Biochemist: The target is an alpha/beta hydrolase-fold protein from Acinetobacter, and the site mixes charged and polar helix residues with an exposed strand and an aromatic loop. How does a nanobody cover the greasy parts while satisfying the polar groups it takes away from water?

The target sequence is: MPFATAFRSLDYTPADLLTGKPAQDPRNPERMSGGSADFRNVILKDIAPWVEQNVKLDAQKRALWGHSYGGLFVLDSLLDGRYFRHFFAASPSLSWADERMMQKIRAVKLVKEPQKHLWLMEGDLLTHTGTQQSANFDANGINKNREILSIFDQQGIESKFLIYPNLKHGEVFKASLLDVLLNKLY

The starting nanobody is: QVQLQESGGGLVQAGGSLRLSCAASRSTISIYYMNWYRQPPGMQRELVATINIDGETDYADSVKGRFTISRDRARNTVYLQMNSLKPEDTGVYYCNAEYYNRATGEVTFYWGQGTQVTVSS

Co-folded model of the target and the binder:
Amino acid sequence: MPFATAFRSLDYTPADLLTGKPAQDPRNPERMSGGSADFRNVILKDIAPWVEQNVKLDAQKRALWGHSYGGLFVLDSLLDGRYFRHFFAASPSLSWADERMMQKIRAVKLVKEPQKHLWLMEGDLLTHTGTQQSANFDANGINKNREILSIFDQQGIESKFLIYPNLKHGEVFKASLLDVLLNKLY
Amino acid sequence: QVQLQESGGGLVQAGGSLRLSCAASRSTISIYYMNWYRQPPGMQRELVATINIDGETDYADSVKGRFTISRDRARNTVYLQMNSLKPEDTGVYYCNAEYYNRATGEVTFYWGQGTQVTVSS
């Protein structure tokens, strides 16, 4: 859906680090990006209260899963630290916008409480070739995931890394979502 | 279960060289991806070099051409040869092992305690 694609770029991505504001998506110039803070406020101030009026939720197990740009939203929401306790970032688009998400993570000092849990989830096939011979450490951002884990380990985030063998970026969507729903929710 | 002990850090002048060693015990390094990280003063840890089970290597852009990761399976040791050192290479260097559980897909990380490298101008 064109509307869904346009909202995904705006809603899932962090604001420009220099201006603090939304801007054109450098990967898709016809779309806006950098609206994640506003989208998160809608979730926390409007949607979550409405859900909790109608459904009793376990506050210790609130989880957020996202793939690709959605993985950026997951990481950005972990840095925000409100409401969610379990974060599942699947093949996050870490190269986007000159590695903006990595720059945020490298600059962050997280509050230690409440305890937050992160799963980084990635495939090991190179997206540009899709062959075993082309797989390397940085295929699909595996080295960037290692760096995130190293930073968050020192900051008290309980973090785990999951590699799905022989999967490309797009294939991680289904595999990670099914894995979360069937094996990882507690 | 692997235990890692780094050595070889110290004070060196810019342009000099150091070789870091990471001795492993309680498990063979043959089943692990082996990494070096560094933590510059006041900054977060950053990945410097990796060597996978098959011996393929990768490096951060800031150290390509100057640093070389290698391993000696017989001595159960991983090395980081650091040449043409710069003041910005100053930091604590950590050895790291990754075990990949093929049955679950999970990766487990094991850390050494770190060794200080100081490069003076």

Structural biologist: Every structure and binding effect here is computed, not measured. Numbering runs sequentially along each chain, without an antibody scheme. The nanobody's framework lies against the target helix bearing Ser150, CDR3 runs alongside the strand from Phe161 to Ile163, and CDR1 and CDR2 reach the loop residue Phe137. Each round is compared with the parent sequence, the best design so far.

Biochemist: What does E106L do in CDR3?

Structural biologist: The predicted effect is strongly negative. The binder's Glu106 rests against target Trp119, and with leucine there is no reliable model of the complex. A hydrophobic residue might seem a good partner for tryptophan, so the contacts don't explain this.

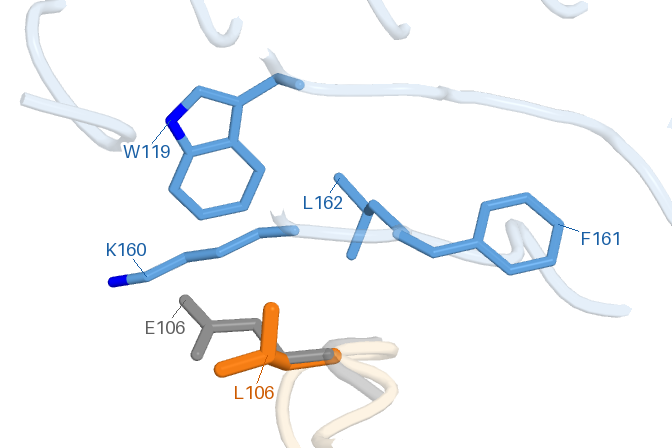
E106L near target Trp119 and Leu162, with the old side chain gray, the new one orange and target residues blue. In every panel, a dashed line is a polar contact in that particular model; the text follows the consensus of the predictions, so the two can differ.

Biochemist: And E98Q with Y100R?

Structural biologist: This pair also has a strongly negative predicted effect, leaving the binding arrangement uncertain. In the parent's CDR3, Glu98 forms a salt bridge with target Arg146, while Tyr100 lies against target Ile163 and hydrogen-bonds to its backbone. Removing an acid and adding a base near an arginine is plausibly unfavorable, but the edits can't be separated here.

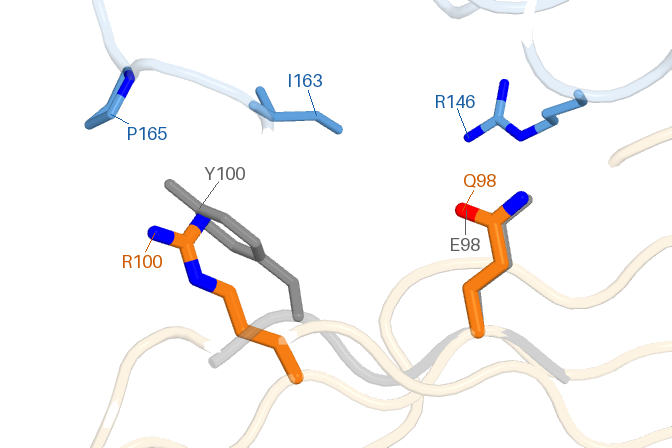
E98Q and Y100R laid onto the parent's pose, near target Arg146, Ile163 and Pro165.

Biochemist: What about F109L?

Structural biologist: Its predicted effect is negative by a wide margin. Phe109 of CDR3 covers target Leu149 and Phe161, where helix meets strand. The variant has no dependable placement, suggesting that leucine, though hydrophobic, lacks the broad, flat surface this patch needs.

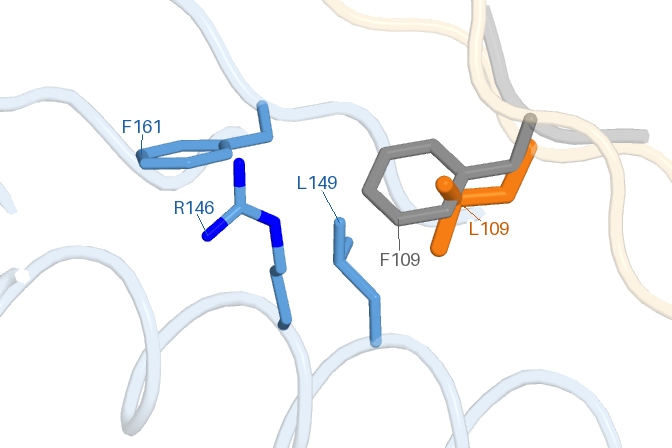
F109L beside target Arg146, Leu149 and Phe161.

Biochemist: How does E98L with V107W fare?

Structural biologist: The predicted effect is sharply negative, and no convincing complex emerges. The parent's Val107 pairs its backbone with target Phe161, and its side chain touches Phe161 and Ile163. Tryptophan may crowd that pairing, while leucine at 98 cannot form the salt bridge to target Arg146. Either could be responsible.

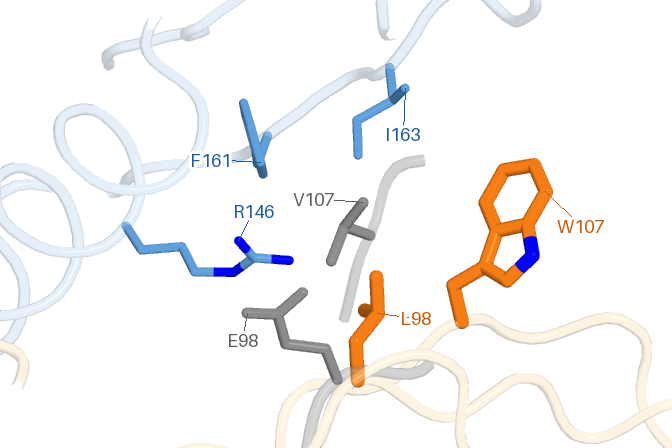
E98L and V107W overlaid on the parent's pose, with target Arg146, Phe161 and Ile163.

Biochemist: Moving to CDR1 and CDR2, what of Y33E with N52L?

Structural biologist: Together they have a large negative predicted effect. The binder's Tyr33 and Asn52 both lean on target Phe137, and the variant cannot be positioned with confidence. Trading an aromatic ring for a charge beside phenylalanine could be costly, although the leucine may contribute too.

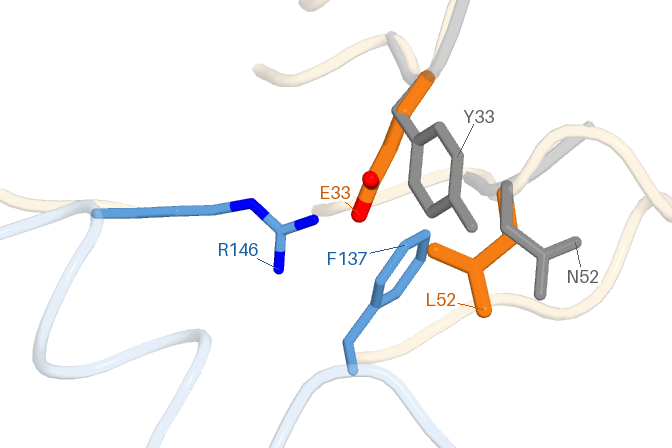
Y33E and N52L placed on the parent's pose, near target Phe137 and Arg146.

Biochemist: What happens with E98Q alone?

Structural biologist: The predicted effect is again heavily negative, with no trustworthy pose. Glutamine keeps nearly the same shape and can still hydrogen-bond, but it has no charge. That points to the salt bridge with target Arg146 as an anchor, and this edit could account for the result of its pairing with Y100R.

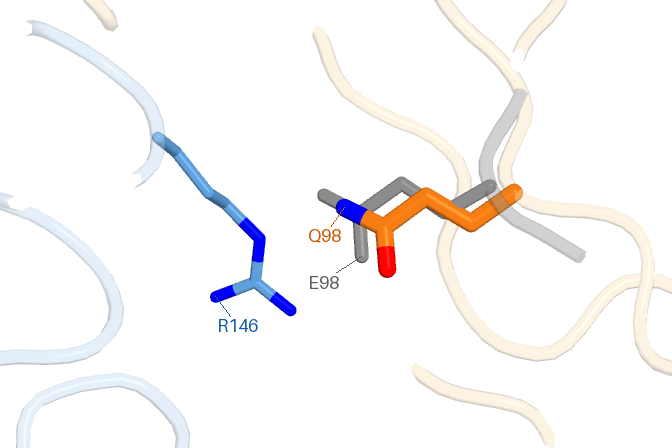
E98Q superimposed on the parent's pose, beside target Arg146.

Biochemist: And Y33M with V107I?

Structural biologist: That combination is strongly negative in the predictions, and the binder's position is unresolved. Methionine replaces the ring against target Phe137 with a flexible chain, and isoleucine adds a carbon where the binder meets target Phe161 and Ile163. Both stay hydrophobic, so shape may be the issue at either site.

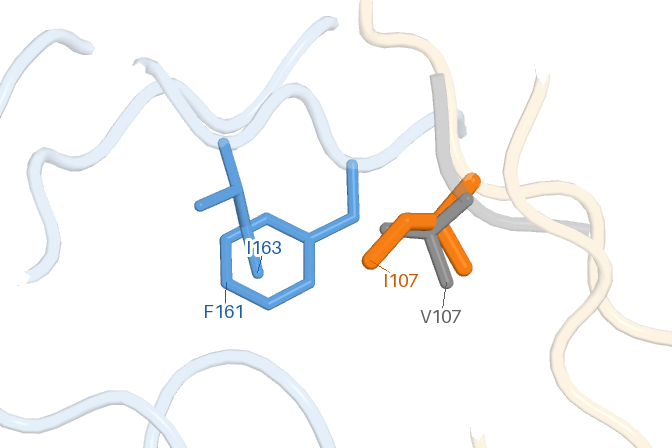
V107I next to target Phe161 and Ile163.

Biochemist: What does I51L with F109L give?

Structural biologist: A large negative predicted effect, without a credible complex. Ile51 in CDR2 makes no lasting contact with the target. Losing the ring over target Leu149 and Phe161 is already enough for such a result, so we learn little about I51L.

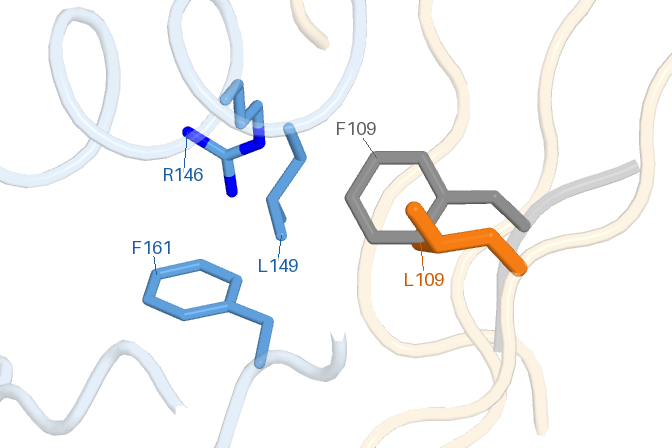
F109L with target Arg146, Leu149 and Phe161.

Biochemist: How about N52V with E98Y?

Structural biologist: Here the predicted effect is severely negative, and no pose is well supported. Valine replaces the binder's amide beside target Phe137. Tyrosine could in principle stack on target Arg146, but it supplies no countercharge. That fits the other edits at 98, though valine's share is unknown.

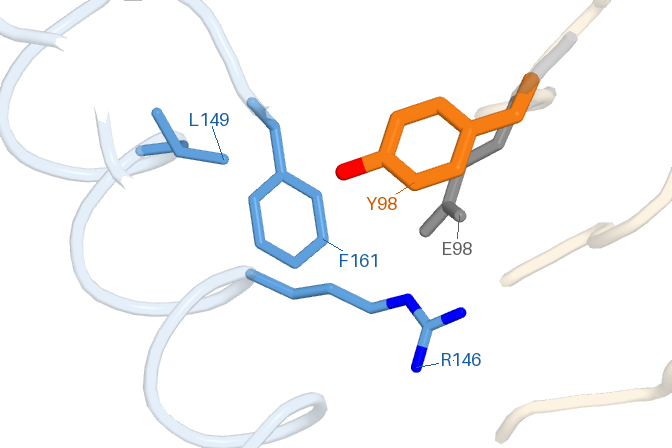
E98Y laid onto the parent's pose, near target Arg146, Leu149 and Phe161.

Biochemist: What does E106T do?

Structural biologist: As with leucine, the predicted effect is strongly negative and the complex is ill-defined. Threonine is polar, so polarity alone doesn't replace the binder's glutamate beside target Trp119. Its length or charge may matter, but no salt bridge is modelled to account for that.

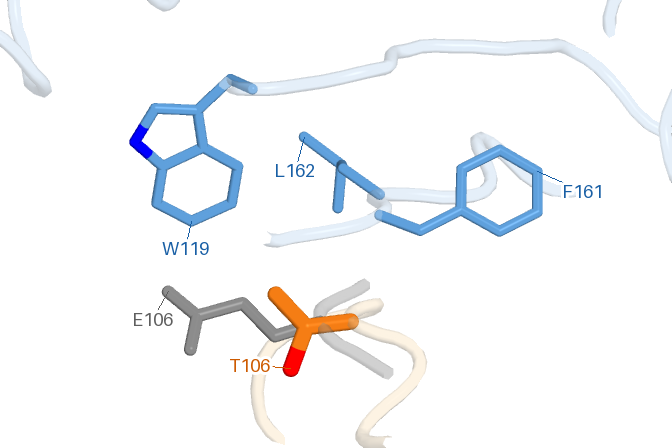
E106T near target Trp119, Phe161 and Leu162.

Biochemist: And Y33F with V107I?

Structural biologist: Their predicted effect is steeply negative, with no reliable placement. Phenylalanine keeps the ring that meets target Phe137 and loses only the hydroxyl. V107I occurs in both this pair and the methionine pair, so crowding against the target strand is a suspect, but a need for tyrosine at 33 fits equally well.

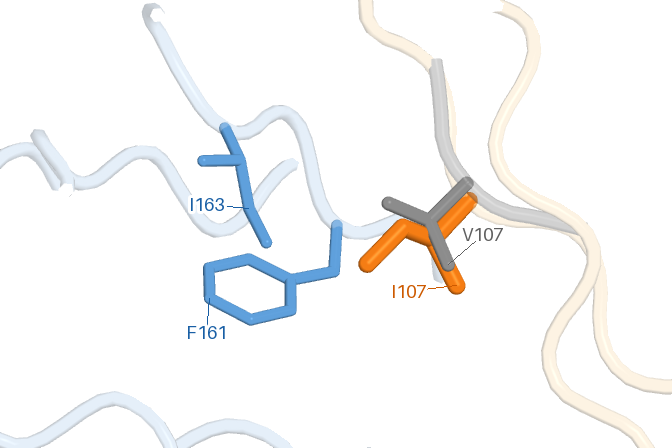
V107I alongside target Phe161 and Ile163.

Biochemist: What about I51Y?

Structural biologist: The predicted effect is negative, though less so than in the earlier rounds. Neither isoleucine nor tyrosine touches the target consistently, and the binder's Tyr33 gains contact with target Arg146. The contacts don't explain the decline; perhaps the larger ring disturbs CDR2 from within. The starting design remains the parent sequence.

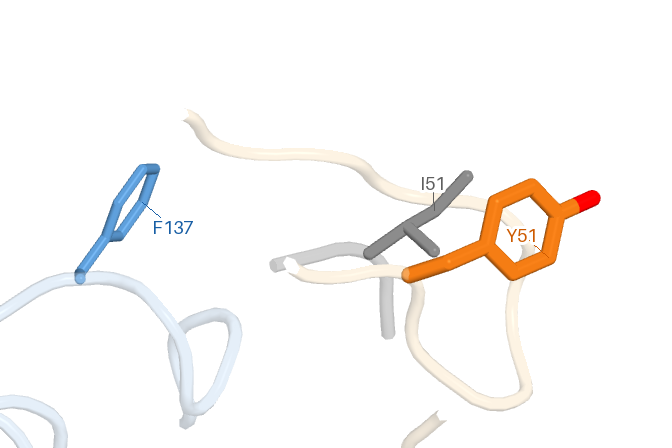
I51Y with target Phe137.

Biochemist: What comes of E56K with D58S?

Structural biologist: The predicted effect is positive, and both CDR2 edits enter the parent sequence. Glu56 only grazes target Phe137, whereas lysine lies against it. Serine keeps the hydrogen bond that Asp58 makes to target Asn143 and also touches Phe137. Elsewhere, the binder's Arg45 loses a hydrogen bond to target Ser150. Better coverage of the ring may help, as may removing two acids near target Asp138, but neither edit can take the credit alone.

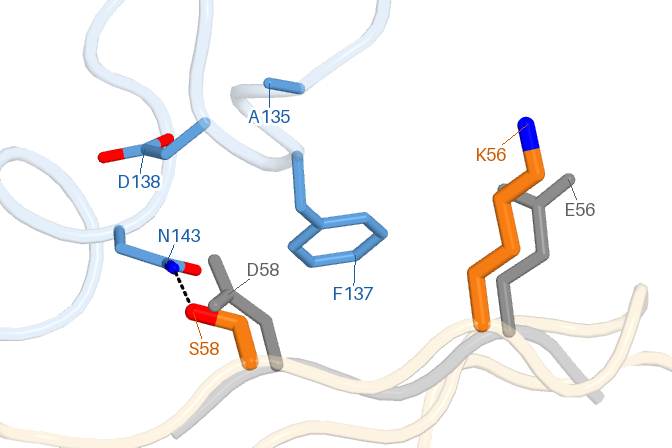
E56K and D58S near target Phe137, Asp138 and Asn143.

Biochemist: On that parent, what does Y100L do?

Structural biologist: It has a positive predicted effect and is carried forward. Leucine gives up the tyrosine's hydrogen bond to the backbone of target Ile163 and makes only glancing contact there. The gains are elsewhere: the binder's Tyr32 hydrogen-bonds to target Asp124, its Arg45 regains the bond to Ser150, and its Thr57 forms a backbone-to-backbone bond with Phe137. The smaller side chain may let the whole nanobody settle better, which would be worth more than one local bond.

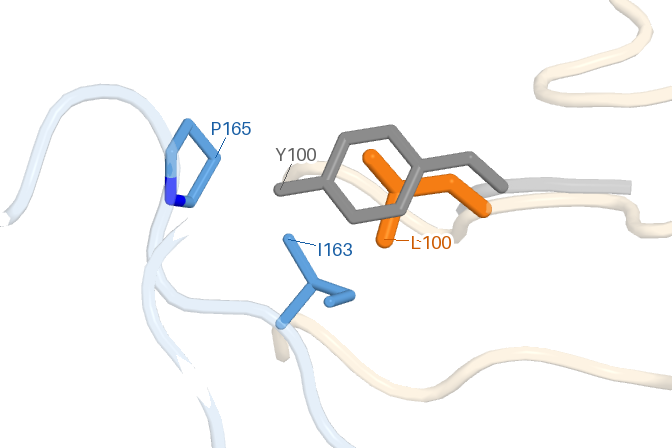
Y100L beside target Ile163 and Pro165.

Biochemist: And K56R with S58N?

Structural biologist: For this pair the predicted effect is strongly negative. Arginine still lies against target Phe137, and asparagine still hydrogen-bonds to target Asn143. However, serine's close fit against target Asn136 and Phe137 is gone, as is the backbone bond from the binder's Thr57. Both replacements are larger and may hold the loops apart, so having the same charges is apparently not enough.

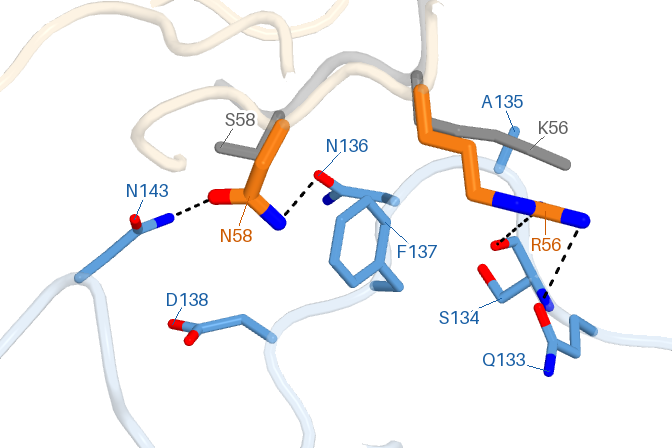
K56R and S58N near target Asn136, Phe137, Asp138 and Asn143.

Biochemist: What about Y32M with F109L?

Structural biologist: The predicted effect is negative, and greatly so, with no dependable pose. The parent's Tyr32 in CDR1 hydrogen-bonds to target Asp124 and rests on Ile163, and methionine has no hydroxyl for that bond. But F109L again removes the ring over target Leu149 and Phe161, so the cost of Y32M is unclear.

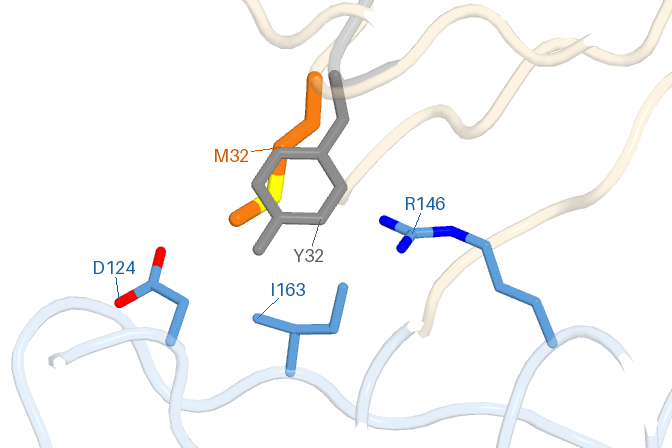
Y32M with target Asp124, Arg146 and Ile163.

Biochemist: How does Y59T with E98D fare?

Structural biologist: A strongly negative effect is predicted, and the pose becomes uncertain. The binder's Tyr59 bonds to target Asn136 through its backbone, which threonine could in principle also do. Aspartate keeps the charge at 98 but is one carbon shorter and may not reach target Arg146 properly. With both edits present, that remains an inference.

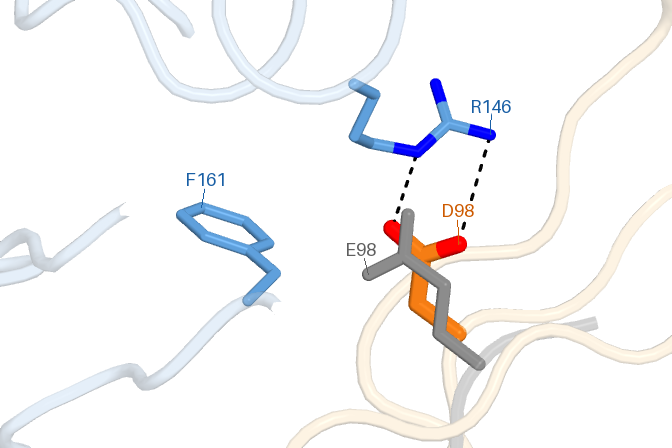
E98D near target Arg146 and Phe161.

Biochemist: And N52G with S58V?

Structural biologist: The predicted effect is deeply negative, leaving no well-defined complex. In this parent, Asn52 only brushes target Phe137, but glycine could loosen CDR2. Valine lacks the hydroxyl that Ser58 offers target Asn143, and adds branching beside Asn136 and Phe137. Either edit could upset the meeting of these loops.

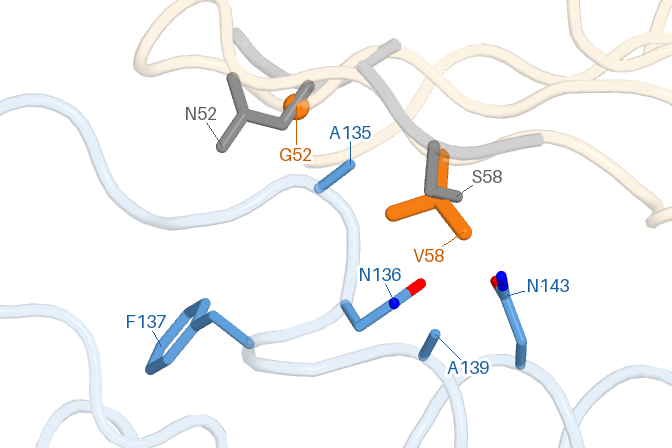
N52G and S58V near target Asn136, Phe137 and Asn143.

Biochemist: Which design comes out best overall?

Structural biologist: The one carrying E56K, D58S and Y100L. It is predicted to be far better than the start, although its modelled interface is only moderately certain.

Its sequence is: QVQLQESGGGLVQAGGSLRLSCAASRSTISIYYMNWYRQPPGMQRELVATINIDGKTSYADSVKGRFTISRDRARNTVYLQMNSLKPEDTGVYYCNAEYLNRATGEVTFYWGQGTQVTVSS

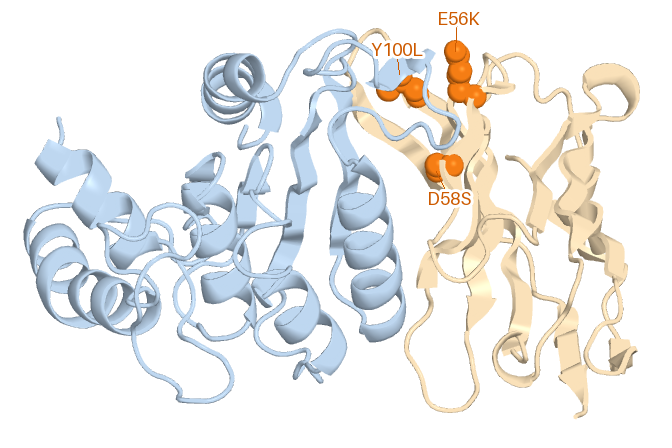
The final complex, with the target pale blue, the binder pale orange and the side chains that differ from the start as orange spheres.

Biochemist: So what does this target want from a binder?

Structural biologist: The predictions favor a glutamate at binder position 98 to pair with target Arg146, and a phenylalanine at 109 over target Leu149 and Phe161. They favor keeping Glu106, which ends up against target Leu162, though the reason is unclear. The binder's Gly105 and Val107 pair their backbones with the target strand, and leucine does better than tyrosine at 100.

At the target's Phe137 loop, they favor Lys56 together with a small hydrogen-bonding Ser58, alongside backbone bonds from Thr57 and Tyr59. The binder's Tyr32 reaches target Asp124, and Tyr33 rests on Arg146. The framework adds a salt bridge from Arg45 to target Asp153, a hydrogen bond from Gln39 to Gln154, and Tyr37 and Trp111 around Ser150, although no round edits these.

The clearest things to avoid are neutralizing 98, putting leucine at 109, leucine or threonine at 106, and tyrosine at 51. Larger side chains at 56, 58 and 107 also look unfavorable in the predictions, but that evidence comes only from paired edits.